The binder covers a surface on the response regulator transcription factor of Larkinella soli where a helix near the start of the chain lies beside a later loop and the helix that follows it. Leucine, methionine, phenylalanine and proline make much of this patch nonpolar, with charged side chains around its rim. The binder is a helical miniprotein of 63 residues.

Target sequence: MTPYVLYIEDDLLQQRMCRNFLEKAGYSVQVAHTLRMADLLFCEQRPELILADLTLPDATGPEIVQSLRQRYDGQVPILVIADDLAPFRKDGTTTLADGSLEKPFTAAELTNRMQVLIEEVPQAMPVN

Starting binder: KVRDFSPLIEFVKDYKGNTKDVVIYLYRMFKKVSPEEREVMLELLKKLPEIYEKFIEYYKKEN

All structures are predicted, and changes in binding are judged by a model's score for the interface, with nothing measured at the bench. Every replacement is in the binder. Each mutant is made from, and compared with, the working design, meaning the best so far.

We begin with F11Y+Y15F. F11, in the binder's first helix, lies against target L13, R16, M17 and N20, while Y15, in the next loop, rests on target L13 and R16. The mutant ranks far worse, and the model cannot place it reliably. A hydroxyl added at position 11 may be hard to bury, but the one removed from position 15 could also matter.

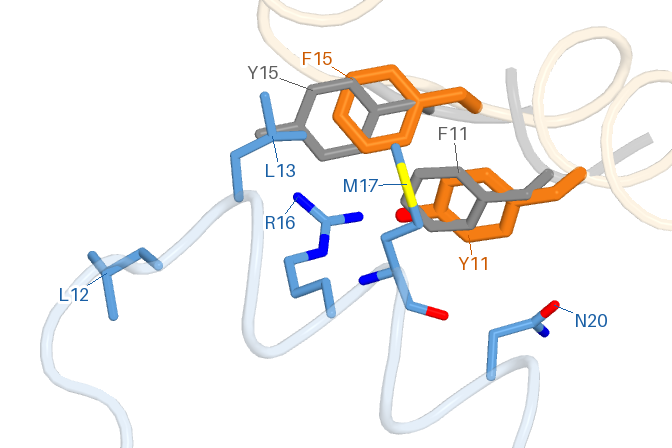
F11Y+Y15F near target L13, R16, M17 and N20, with old side chains in gray, new ones in orange and target residues in blue. In every panel, a dashed line is a polar contact in that particular model; a bond that most other predictions lack is treated as absent in the text.

V40I+E50K alters the third and fourth helices, where neither residue keeps contact with the target. This mutant is predicted to bind better and becomes the working design. The new side chains also stay off the target, so contacts do not explain the gain.

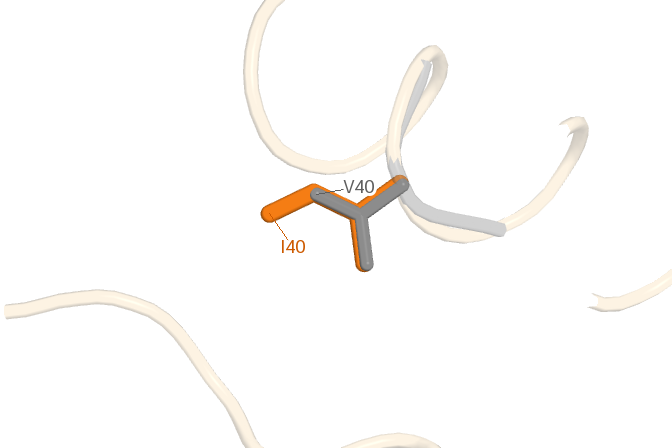
V40I, with no target residue near enough to draw.

In F5A+K32L, the first-helix F5 rests on target T106, and the second-helix K32 lies against target P104 and hydrogen-bonds to its backbone. The pair is far inferior by the score. No dependable binding arrangement emerges. Alanine lacks the ring and leucine cannot donate that hydrogen bond, so either loss could be responsible.

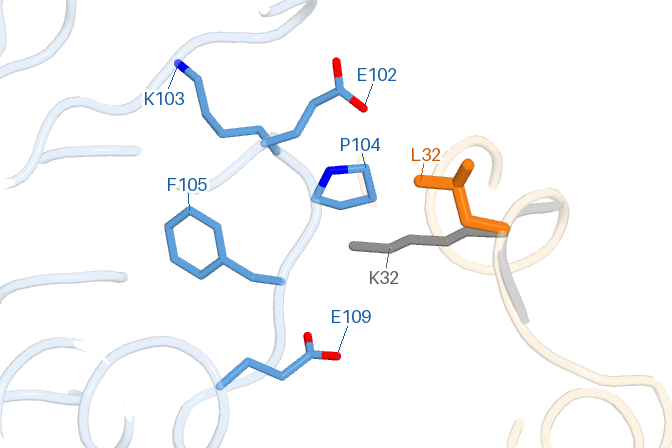
K32L overlaid on the earlier design's pose, beside target K103, P104 and F105.

F11M+Y25L replaces two aromatic residues. F11 sits on the target helix around M17, while Y25, in the second helix, touches target M17 and P104 and hydrogen-bonds to the backbone of target F105. Predicted binding is far worse, and the binder's position becomes uncertain. Both replacements are nonpolar, which suggests that ring shape or the tyrosine's hydrogen bond matters beyond hydrophobicity alone.

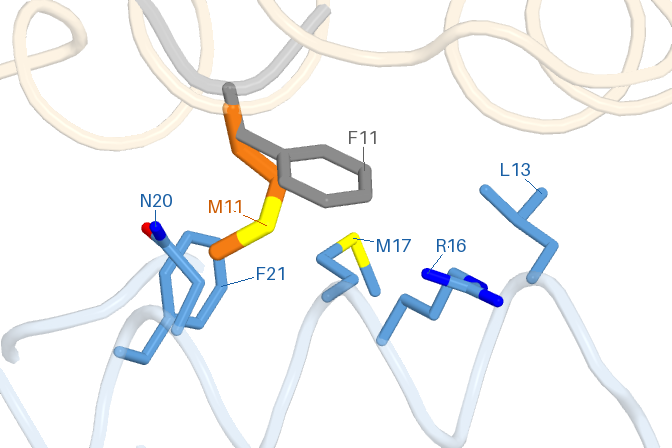
F11M overlaid on the earlier design's pose, near target L13, R16, M17 and N20.

D21A+V22A trims neighbors in the second helix. D21 only grazes target L13, whereas V22 sits against it. The mutant is superior by the score, and both alanines are carried forward. Now A21 lies against that leucine and A22 just brushes it. Removing a charge beside a nonpolar side chain may help, as may alanine's preference for helices, though the two replacements cannot be separated.

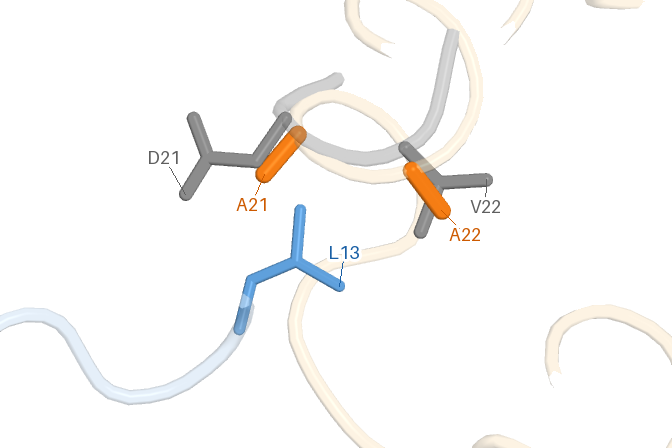
D21A+V22A beside target L13.

Next comes I9F+K50H, in the first and fourth helices, at positions with no lasting target contact. The ranking is essentially unchanged, and the working design stays. Neither new ring engages the target, consistent with the lack of effect.

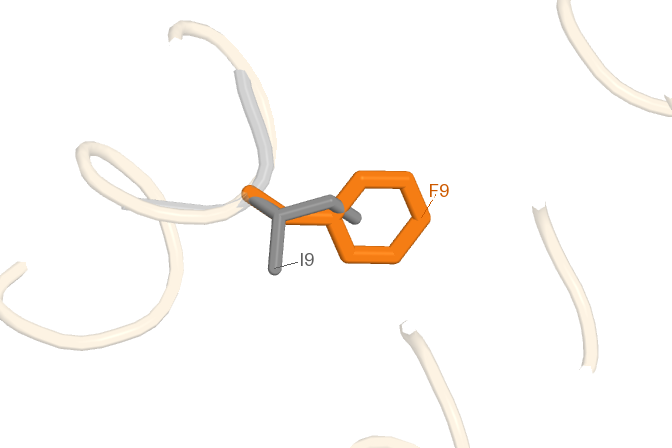
I9F, with no target residue within drawing range.

P7N+M29Q acts on P7, which meets target F21 and A107 from the first helix, and M29, which lies along target P104, F105 and T106 from the second. It ranks far worse. The model offers no trustworthy complex, plausibly because polar amides are poor substitutes at one or both of these largely nonpolar contacts.

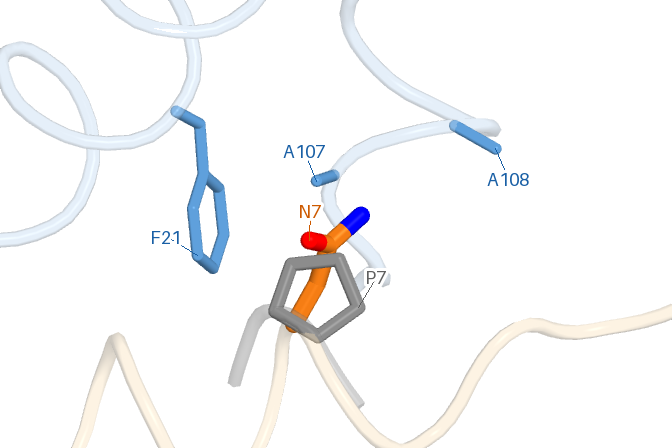
P7N overlaid on the earlier design's pose, near target F21 and A107.

With A21D+A22I we return to the alanines, the first resting on target L13 and the second skimming it. This mutant is predicted to bind worse. Both D21 and I22 touch the leucine, so contact alone is not enough. The restored charge, the branched side chain or both may suit this spot less well than alanine.

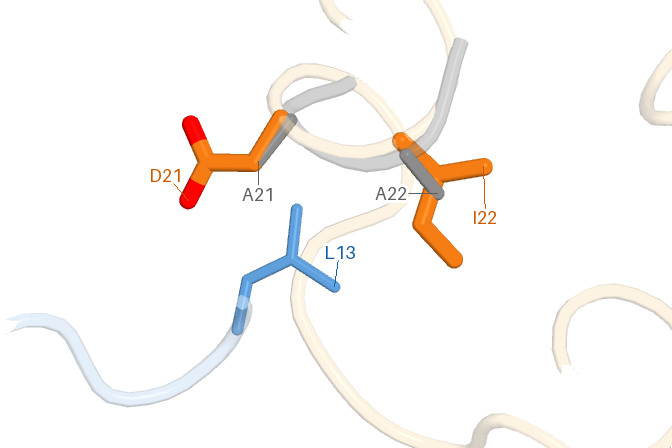
A21D+A22I next to target L13.

I24K+E43S changes second- and third-helix residues that make no steady contact with the target. By the score it is about level, and it is not kept. The lysine and serine likewise remain clear of the target, which probably explains the tolerance.

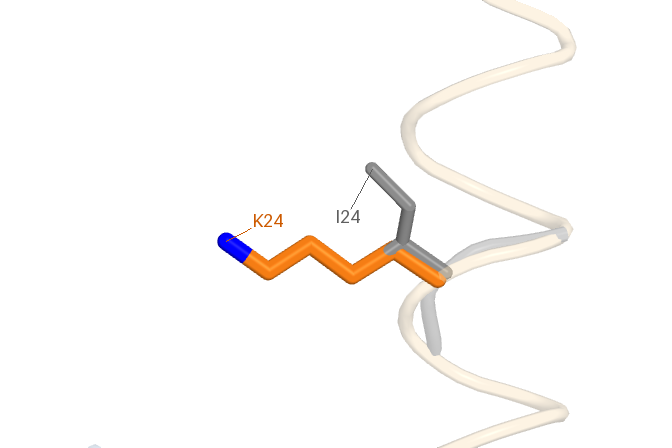
I24K, with no target residue close enough to show.

V12L+Y15F pairs V12, a first-helix residue without regular target contact, with Y15, which lies on target L13 and R16. The mutant ranks worse. F15 keeps both partners, L12 of the binder stays off the target, and binder L8 gains contact with target M17. These contacts do not account for the decline, although the larger leucine might shift the binder's internal packing.

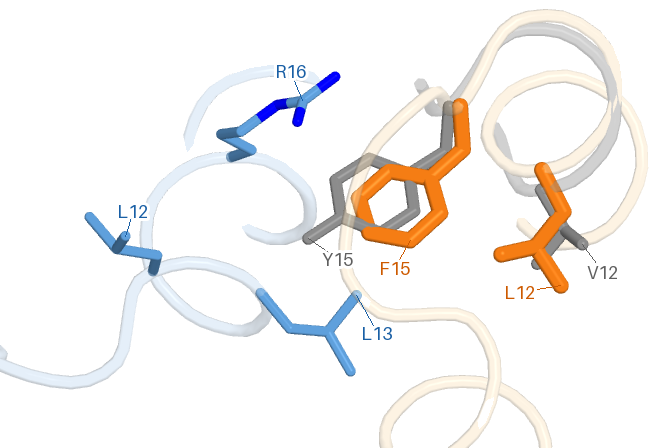
V12L+Y15F near target L12, L13 and R16.

Y15L+G17E changes the same tyrosine along with its loop neighbor G17, which grazes target R16. Predicted binding is about the same, so the working design stands. L15 keeps target L13 but loses R16, E17 still only brushes that arginine, and binder N18 and A22 settle against target L13. These new contacts may offset the loss, and a ring at position 15 appears dispensable in this combination.

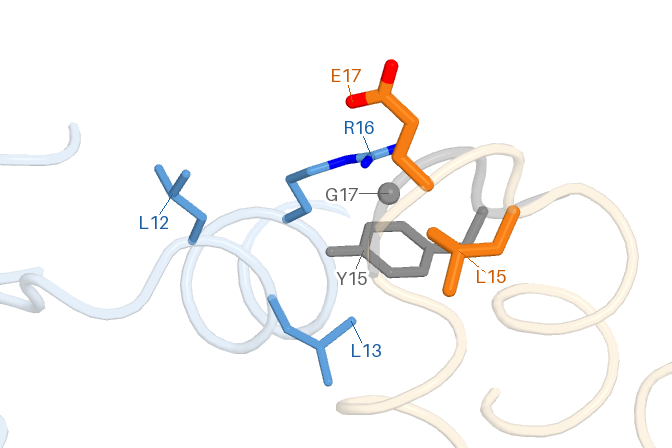
Y15L+G17E near target L12, L13 and R16.

In L8E+A21F, the first-helix L8 starts out against target F21, and A21 against target L13. The result is far inferior by the score, with no reliable placement of the binder. Glutamate would put a charge against an aromatic ring, and phenylalanine may be too bulky for the alanine's space.

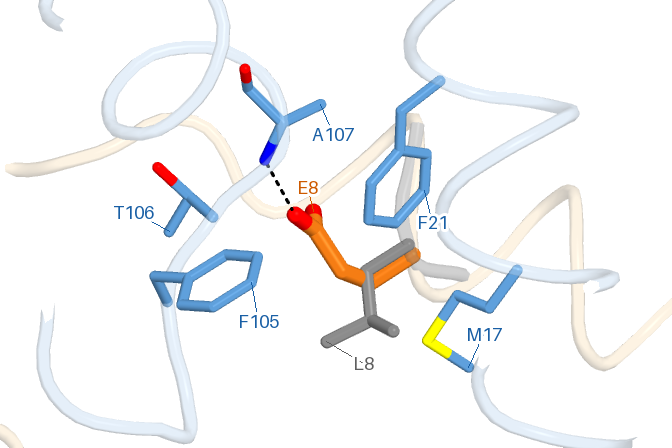
L8E near target M17, F21 and A107.

I9F+E43S combines two replacements seen in other pairings, both at positions lacking steady target contact. It ranks about equally and is set aside. Again neither new residue engages the target, suggesting that these positions have some freedom.

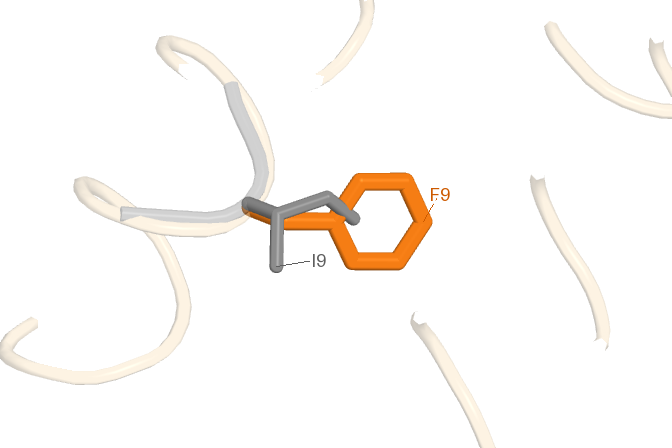
I9F, with no target residue near enough to appear.

R3Q+R28N replaces two arginines. R3, in the opening loop, touches target T106 and forms a salt bridge with target E109. R28, in the second helix, forms one with target D83, lies on target P104 and hydrogen-bonds to the backbone of target K103. The mutant is predicted to bind worse. Q3 hydrogen-bonds to T106 and still touches E109, while N28 keeps only P104. Both salt bridges are gone, and the shorter, neutral amides apparently cannot make up for the lost interactions.

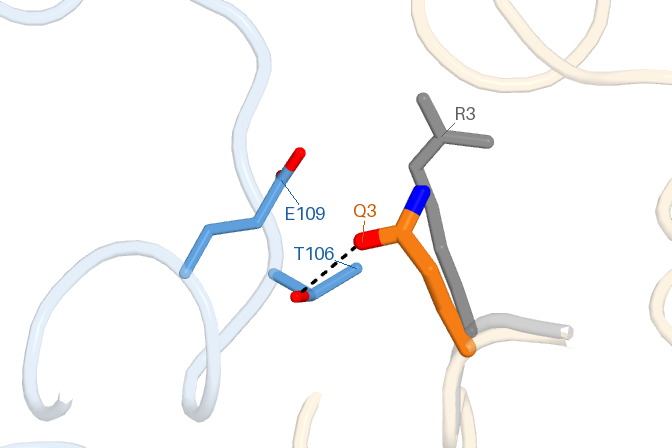
R3Q beside target T106 and E109.

F11Y+Y15F now recurs on the current working design, where F11 still lies on target L13, R16, M17 and N20, and Y15 on target L13 and R16. It ranks far worse, again without a dependable complex. Y15F cost less when paired with V12L, which points toward the hydroxyl at position 11 as the larger problem, without proving it.

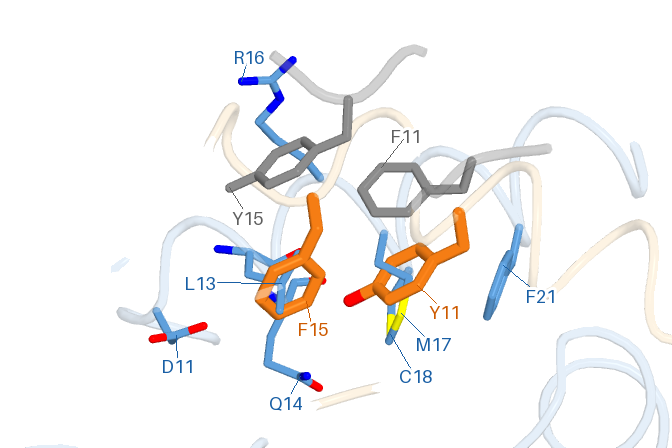
F11Y+Y15F overlaid on the earlier design's pose, near target L13, R16, M17 and F21.

A21I+K32R enlarges A21, which rests on target L13, and K32, which touches target P104 and hydrogen-bonds to its backbone. Predicted binding is far worse. Both new residues preserve those interactions, but binder F11 loses its contact with target L13. Isoleucine may crowd that leucine, or arginine may fit less well than lysine; the contacts give only a partial explanation.

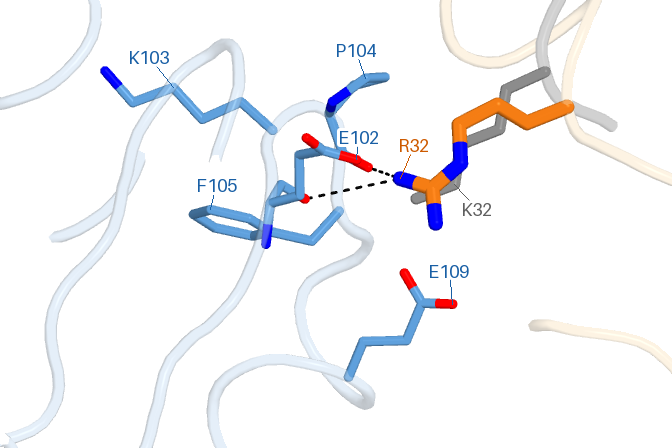
K32R near target K103, P104 and F105.

L8E+K32M changes the leucine lying on target F21 and the lysine bonded to the backbone of target P104. This mutant is far inferior by the score, and its position on the target is unresolved. The likely costs are a charge at a nonpolar contact and a lost hydrogen bond, in unknown proportions.

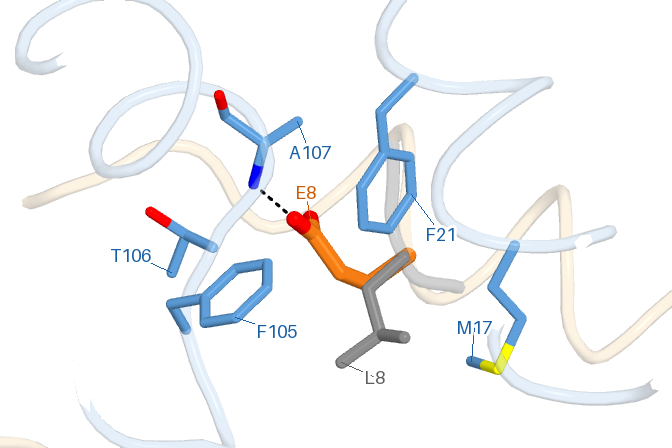
L8E beside target M17, F21 and A107.

The best design overall carries D21A+V22A+V40I+E50K. It ranks far better than the starting binder, and its interface is modelled with confidence.

Final binder: KVRDFSPLIEFVKDYKGNTKAAVIYLYRMFKKVSPEEREIMLELLKKLPKIYEKFIEYYKKEN

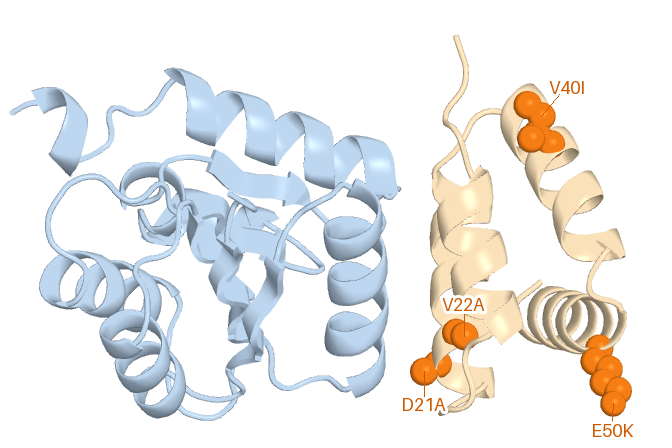
The final complex, with the target in pale blue, the binder in pale orange and side chains that differ from the start as orange spheres.

What, then, does this target want? Because replacements came in pairs, the evidence for any single position is indirect. Along the target helix bearing L13, M17 and F21, the predictions favor nonpolar partners: proline at binder position 7, leucine at 8 and phenylalanine at 11. Beside target L13, they favor small, uncharged residues at binder positions 21 and 22, while position 15 can accept leucine, at least alongside G17E.

Along the target loop from K103 to T106, they favor keeping binder F5 and M29 for packing, and Y25 and K32 for hydrogen bonds to the backbone. At the rim, binder R3 and R28 supply positive charge opposite target E109 and D83. Away from the interface, I40 and K50 are favored as a pair for reasons the contacts leave open. The changes to avoid, by these predictions, are polar or charged groups in the nonpolar contacts, extra bulk at position 21, and loss of the backbone hydrogen bonds or salt bridges.